Designing an antibody Fv against a SnoaL-like domain-containing protein

Target sequence: MSLYAKIKAAEDSRDVDAYLACLHDDFVFVRHQSGTEVTKAEWAPTVTAMMESSALEISKQRCLYENDDIMIEHQFMKFADGTSEAVLVVNHIKDGKIIRVETGATPIK

Starting heavy (HC) and light (LC) chains, each numbered sequentially: VH: QVQLQQPGAELVKPGASVKLSCKASGYNFKSNFTNWVKQRPGQGLEWIGNVYPKFNFYNYNEKFKNKATLTVDTSSSTAYMQLSSLTSDDSAFYYCVRGTIAIPDYWGQGTLVTVSA VL: EIVMTQAAPSVPVTPGESVSISCRSSKSLKDDLPFLYLNWFLQRPGQSPQLLIYRISNRASGVPDRFSGSGSETAFTLRTSRVEAEDVGVYYCMQNFETPYTFGSGTKLELK

Every structure and change in binding described here is predicted, not measured.

1. LC Phe97 lies against target Arg31 and hydrogen-bonds to it through the backbone. If we swap LC phenylalanine 97 to tryptophan, should we expect improvement? Prediction: no meaningful change, so the baseline stays. Tryptophan keeps both contacts, and its larger ring apparently adds little.

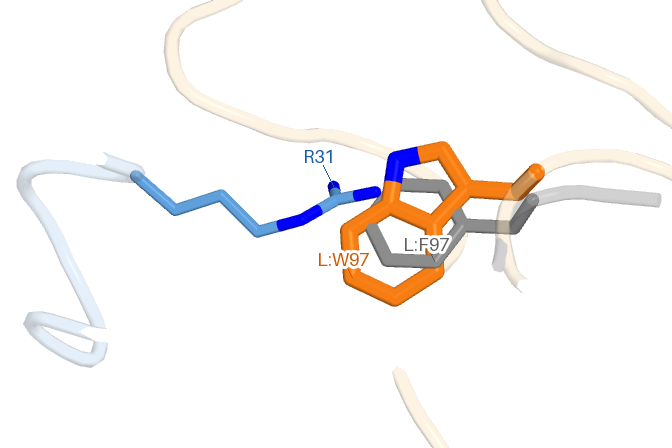
LC phenylalanine 97 to tryptophan by target Arg31, with the old side chain gray, the new orange and the target blue. Throughout, dashed lines are the polar contacts of just the one model drawn; the text goes by what most predictions agree on, which may be fewer bonds.

2. HC Tyr52 hydrogen-bonds to target Asp17, HC Ile103 grazes target Glu52, and LC Phe35 brushes target Ala49 and Met50. Does swapping HC tyrosine 52 to isoleucine, HC isoleucine 103 to arginine and LC phenylalanine 35 to tyrosine hurt binding? Prediction: yes, badly. No reliable complex emerges. Losing the Tyr52 hydroxyl may contribute, but the swaps cannot be separated.

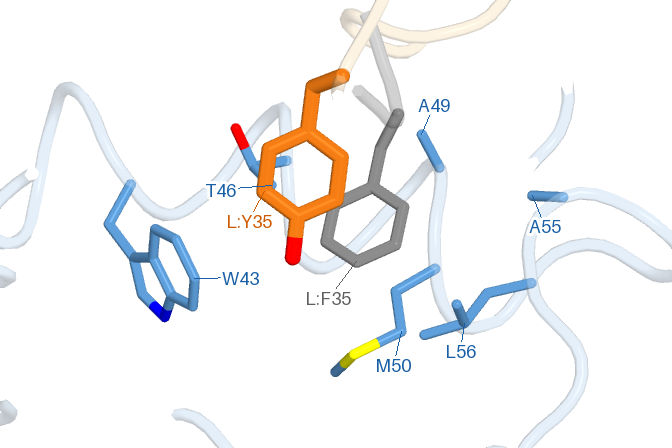
LC phenylalanine 35 to tyrosine, overlaid on the earlier pose near target Ala49 and Met50.

3. HC Phe55 covers target Asp17, Leu20 and Ala21. What would you expect HC phenylalanine 55 to serine to do to binding? Prediction: probably weaken it. Serine only skims Leu20, and seems too small and polar to cover this largely nonpolar helix surface.

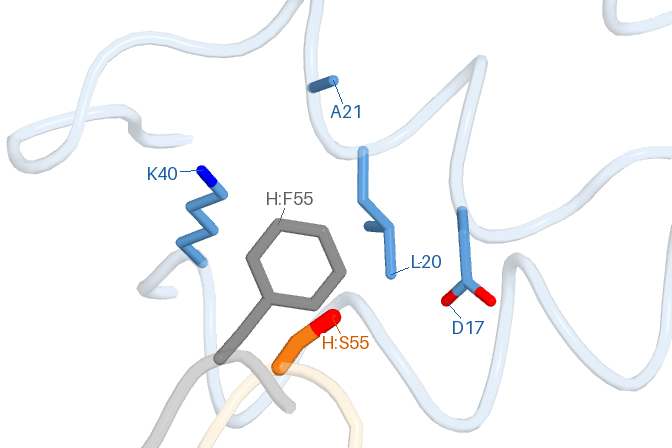
HC phenylalanine 55 to serine near target Asp17, Leu20 and Ala21.

4. HC Ile101, in the third heavy-chain loop, makes no lasting target contact. Would passing over HC isoleucine 101 to glycine mean missing a better binder? Prediction: yes, it binds better and becomes the baseline. The glycine backbone hydrogen-bonds to target Glu52, while HC Ala102 meets target Pro45 and bonds to Thr48. Shedding the side chain probably lets the loop settle closer.

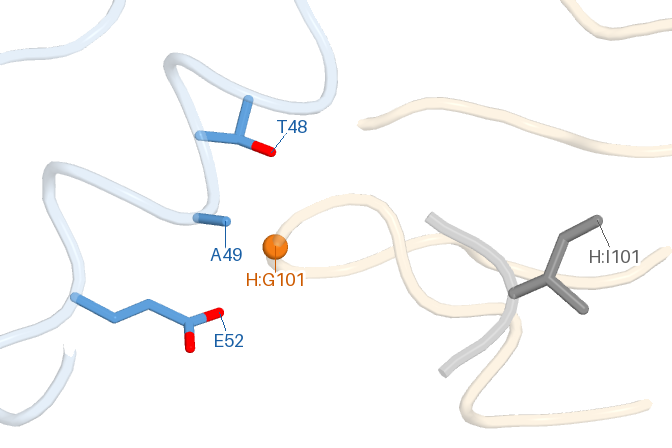
HC isoleucine 101 to glycine by target Thr48, Ala49 and Glu52, with the old binder overlaid on the new pose.

5. HC Ala102 touches target Pro45 and Thr48, LC Asp32 meets target His32 and Ala105, and LC Thr99 hydrogen-bonds to target Glu42. Is the target held less tightly after HC alanine 102 to leucine, LC aspartate 32 to glutamate and LC threonine 99 to valine? Prediction: no, more tightly, and all three join the baseline. Leucine covers target Pro45 and Thr46, glutamate reaches Phe29 and His32, and valine rests on Glu42 with a backbone hydrogen bond. Broader packing may outweigh the lost HC Gly101 bond, though no single swap can claim the credit.

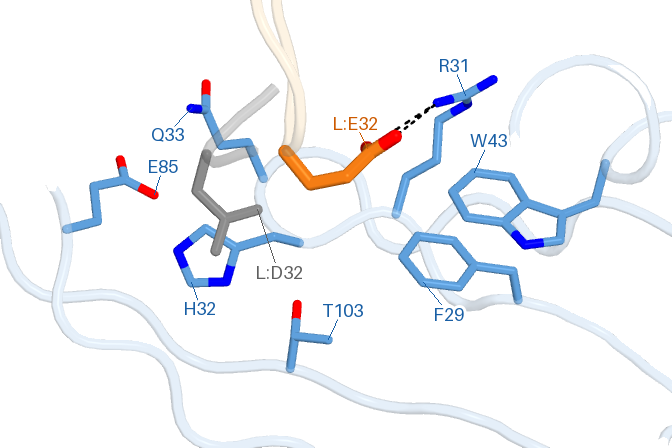
LC aspartate 32 to glutamate near target Phe29, Arg31 and His32.

6. LC Val99 sits on target Glu42 and bonds to it through the backbone. Should we expect a gain from LC valine 99 to isoleucine? Prediction: no real change, so valine stays. Both contacts persist, and the extra carbon finds no new partner.

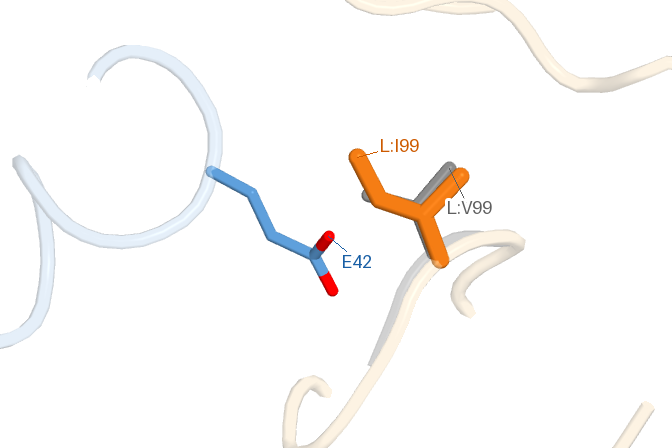
LC valine 99 to isoleucine beside target Glu42.

7. HC Ser31 hydrogen-bonds to target Asp17, HC Phe33 covers target Ala44 and Pro45, and LC Val99 meets target Glu42. Does combining HC serine 31 to leucine, HC phenylalanine 33 to isoleucine and LC valine 99 to isoleucine hurt binding? Prediction: yes, severely. Target Asp17 loses its bonds from both HC Ser31 and HC Tyr52, and HC Ile33 reaches only Pro45. The LC swap was neutral alone, so the HC pair is the likelier cause.

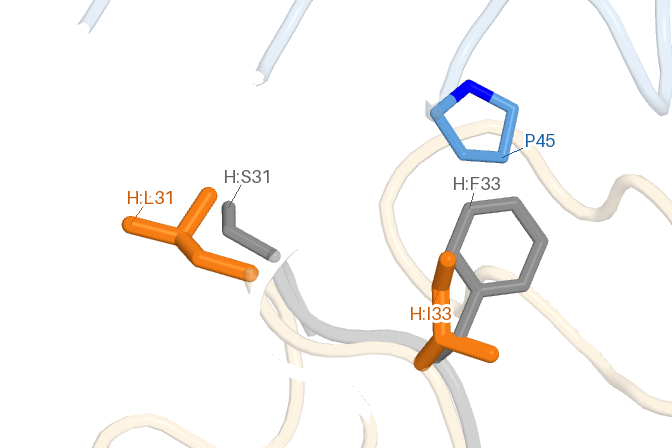
HC phenylalanine 33 to isoleucine and serine 31 to leucine, with target Pro45 and the old binder overlaid on the new pose.

8. HC Gly101 now just brushes target Pro45 and Thr48. What might HC glycine 101 to aspartate do to binding? Prediction: probably weaken it greatly. The new carboxylate sits near target Glu52, whose salt bridge with LC Arg55 disappears. Repulsion between like charges plausibly compounds the cost of adding a side chain here.

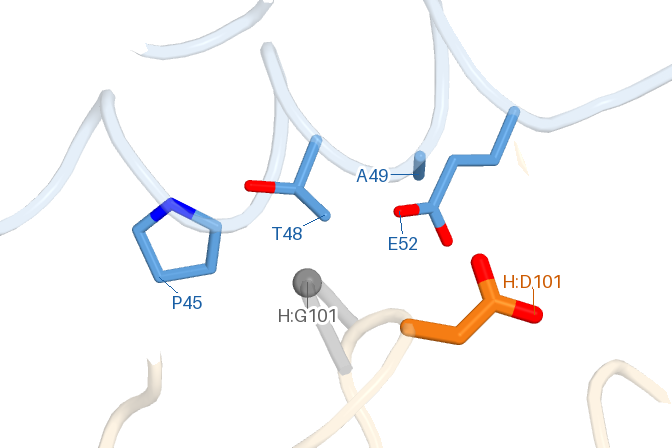
HC glycine 101 to aspartate among target Pro45, Thr48, Ala49 and Glu52.

9. Take HC Gly101 again, with its faint touch on target Pro45 and Thr48. Would skipping HC glycine 101 to methionine cost us a better binder? Prediction: no, binding declines steeply. Methionine lies against target Glu52, but the light chain loses contacts with target Thr46, Ala49 and Phe79. Isoleucine, aspartate and methionine all trail glycine, suggesting that bulk here disturbs the surrounding fit.

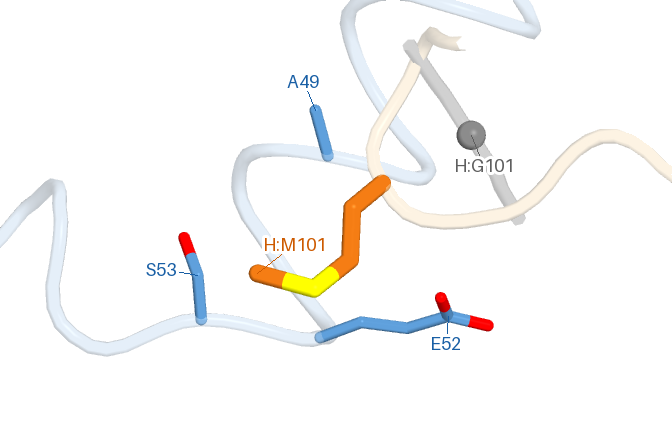
HC glycine 101 to methionine by target Ala49, Glu52 and Ser53, with the old binder overlaid on the new pose.

10. HC Phe57 rests on target Lys40, Ala41 and Ala44. Is the target bound less tightly after HC phenylalanine 57 to tyrosine? Prediction: yes, far less. Tyrosine adds a hydrogen bond to target Lys40 and contact with Leu20, gains that do not explain the result. Light-chain contacts with target Arg31, Phe79 and Asp81 vanish, so the hydroxyl may shift the whole binder.

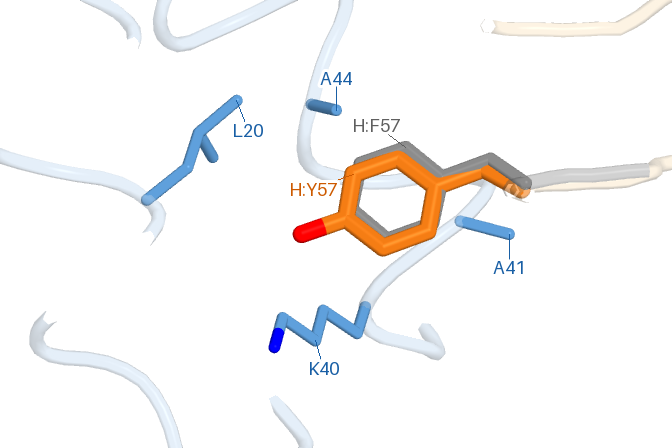
HC phenylalanine 57 to tyrosine near target Leu20, Lys40, Ala41 and Ala44.

11. HC Leu102 covers target Pro45 and Thr46. If we introduce HC leucine 102 to isoleucine, should the binder improve? Prediction: no, expect a large decline. Isoleucine trades Thr46 for Ala49, and the light chain loses its hold on target Ala49, Ser54 and Phe79. Branching nearer the backbone probably suits this spot poorly, despite the identical size.

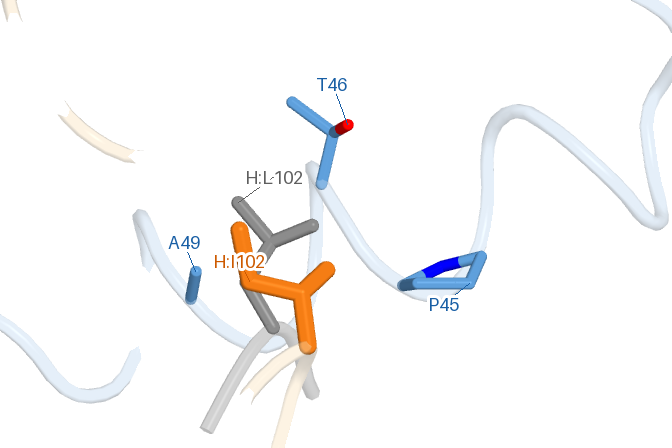
HC leucine 102 to isoleucine by target Pro45, Thr46 and Ala49.

12. HC Leu102 meets target Pro45 and Thr46, LC Asp31 meets target Arg31, and LC Leu33 meets target Trp43 and Met50. Does pairing HC leucine 102 to isoleucine with LC aspartate 31 to serine and LC leucine 33 to phenylalanine hurt binding? Prediction: yes, heavily. Phenylalanine reaches further, to target Thr46, Met77 and Phe79, while serine nearly lets go of Arg31. The HC swap was very costly alone, so the LC swaps are hard to judge, beyond failing to rescue it.

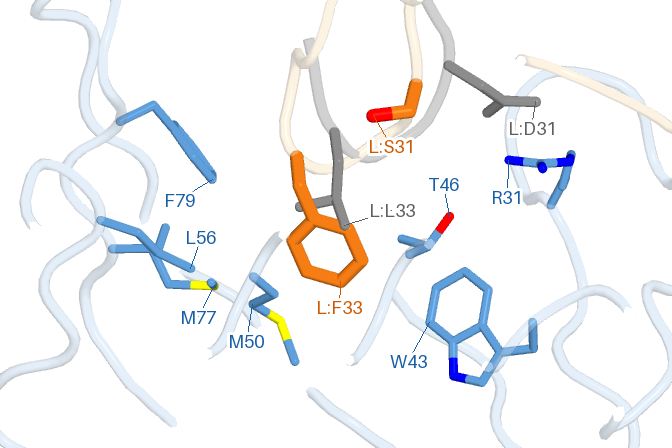
LC leucine 33 to phenylalanine and aspartate 31 to serine near target Arg31, Trp43, Met50 and Phe79.

13. HC Ser31 bonds to target Asp17, HC Phe33 covers target Ala44 and Pro45, and LC Glu98 grazes target Glu42. What would you expect from HC serine 31 to isoleucine, HC phenylalanine 33 to tyrosine and LC glutamate 98 to aspartate? Prediction: probably much weaker binding. Tyrosine bonds to the target Ala41 backbone and aspartate pairs with target Arg31. However, isoleucine cannot bond to Asp17, and LC Arg55 loses its salt bridge, losses that may outweigh those gains.

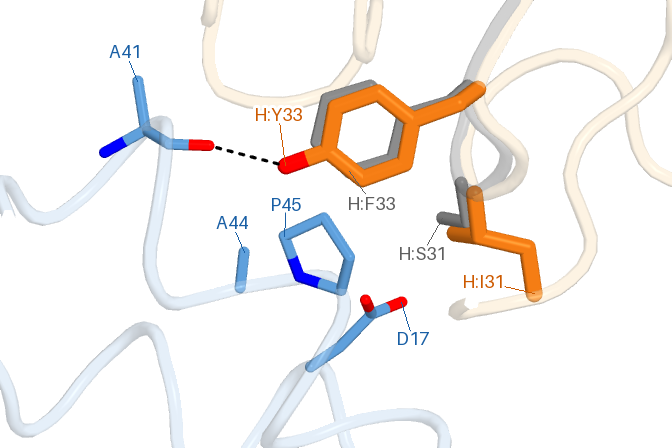
HC phenylalanine 33 to tyrosine and serine 31 to isoleucine near target Asp17, Ala41, Ala44 and Pro45.

14. HC Asn59 bonds to the target Ala41 backbone, LC Arg55 engages target Glu52, Ser54 and Ala55, and LC Val99 meets target Glu42. Would omitting HC asparagine 59 to tryptophan, LC arginine 55 to methionine and LC valine 99 to lysine mean missing a better binder? Prediction: no, this design is far worse. The complex cannot be placed with confidence. Lost polar bonds and added bulk are both plausible causes.

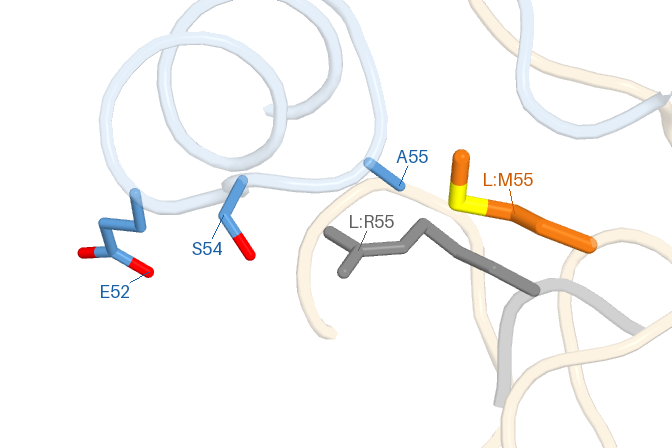
LC arginine 55 to methionine with target Glu52, Ser54 and Ala55.

15. HC Phe55 covers target Asp17, Leu20 and Ala21, while LC Glu98 and LC Tyr101 skim target Glu42 and Pro45 respectively. Does binding loosen after HC phenylalanine 55 to methionine, LC glutamate 98 to aspartate and LC tyrosine 101 to tryptophan? Prediction: yes, it loosens. Aspartate pairs with target Arg31 and tryptophan rests on Pro45, but methionine misses Ala21 and HC Ser31 releases Asp17. As in design 3, poorer coverage of that helix may matter.

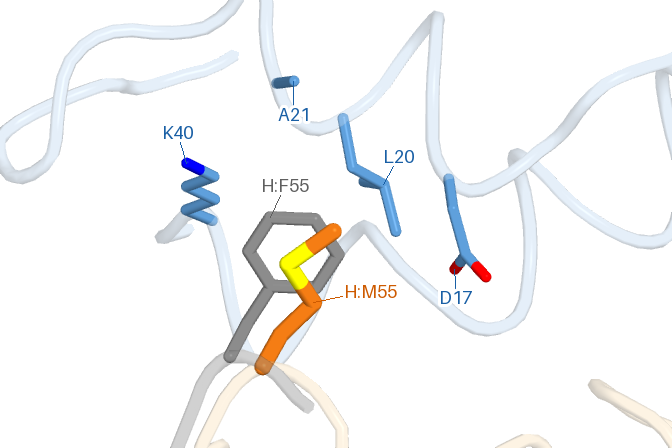
HC phenylalanine 55 to methionine near target Asp17, Leu20 and Ala21.

16. HC Asn28 has no stable target contact, HC Phe57 rests on target Lys40, Ala41 and Ala44, and HC Thr100 brushes target Thr48. Should we expect improvement from HC asparagine 28 to threonine, phenylalanine 57 to leucine and threonine 100 to valine? Prediction: yes, and this becomes the baseline. Leucine keeps Lys40 and Ala41, and HC Asn59 gains a bond to the target Glu42 backbone. The other swaps leave their contacts unchanged. A smaller residue at 57 may ease the fit, but it was not tested alone.

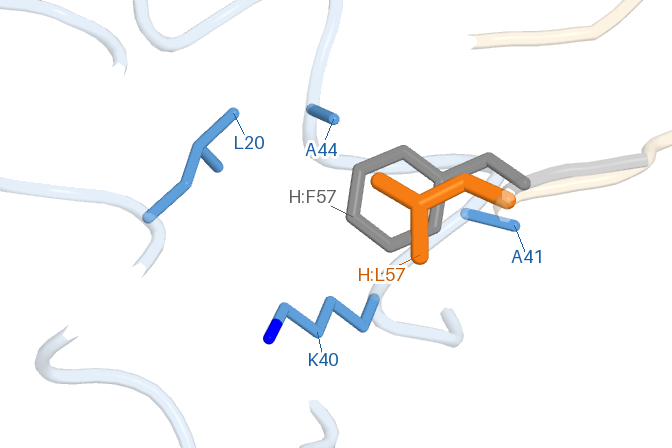
HC phenylalanine 57 to leucine near target Lys40, Ala41 and Ala44.

17. HC Ser31 and HC Tyr52 bond to target Asp17, the tyrosine also touching Leu20, and HC Leu57 meets target Lys40 and Ala41. Does swapping HC serine 31 to isoleucine, tyrosine 52 to leucine and leucine 57 to glutamine hurt binding? Prediction: yes, sharply. No dependable binding arrangement is found. Removing both hydroxyl partners of Asp17 is a likely contributor, though glutamine may share the blame.

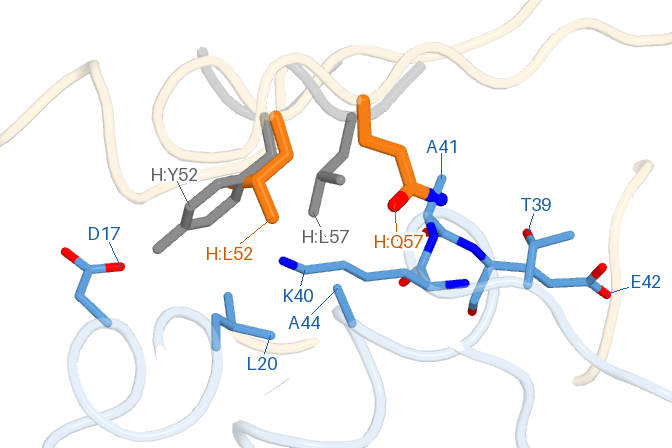
HC leucine 57 to glutamine and tyrosine 52 to leucine, overlaid on the earlier pose near target Asp17, Leu20, Lys40 and Ala41.

Design 16, carrying the swaps from designs 4 and 5 as well, is the best overall and is predicted to bind far better than the start: VH: QVQLQQPGAELVKPGASVKLSCKASGYTFKSNFTNWVKQRPGQGLEWIGNVYPKFNLYNYNEKFKNKATLTVDTSSSTAYMQLSSLTSDDSAFYYCVRGVGLIPDYWGQGTLVTVSA VL: EIVMTQAAPSVPVTPGESVSISCRSSKSLKDELPFLYLNWFLQRPGQSPQLLIYRISNRASGVPDRFSGSGSETAFTLRTSRVEAEDVGVYYCMQNFEVPYTFGSGTKLELK

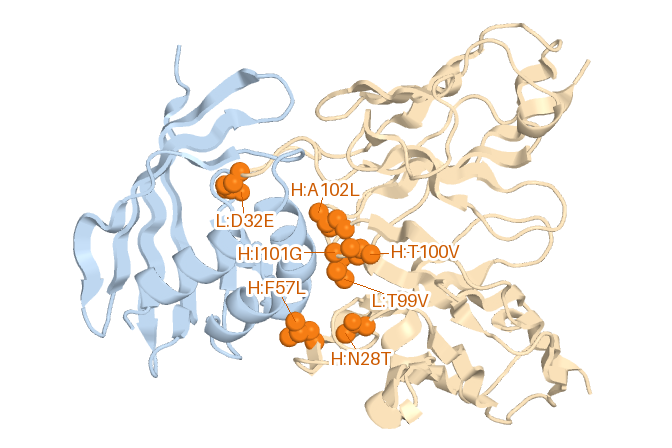
The final complex, with the target pale blue, the binder pale orange and changed side chains as orange spheres.

What does this target want? Around its Asp17, the predictions favor hydroxyls at HC 31 and 52, with HC Lys54 retained as a salt-bridge partner and HC Phe55 covering the neighboring helix surface. Along the helix from target Lys40 to Met50, they favor nonpolar packing from HC Phe33, Leu57 and Leu102 and LC Leu33 and Val99, with hydrogen bonds from HC Asn59 and LC Tyr37, and glycine at HC 101. The favored design also sets LC Asp31, Glu32 and an aromatic at 97 against target Arg31, LC Pro34 and Phe35 against target Phe79, and LC Arg55 opposite target Glu52.

The predictions argue against bulk or negative charge at HC 101, isoleucine at HC 102, tyrosine at HC 57 and serine at HC 55. On the less direct evidence of combined swaps, they also discourage giving target Asp17 nonpolar partners in place of its hydroxyls. A new local contact often comes with losses elsewhere, so judge each swap by the whole interface.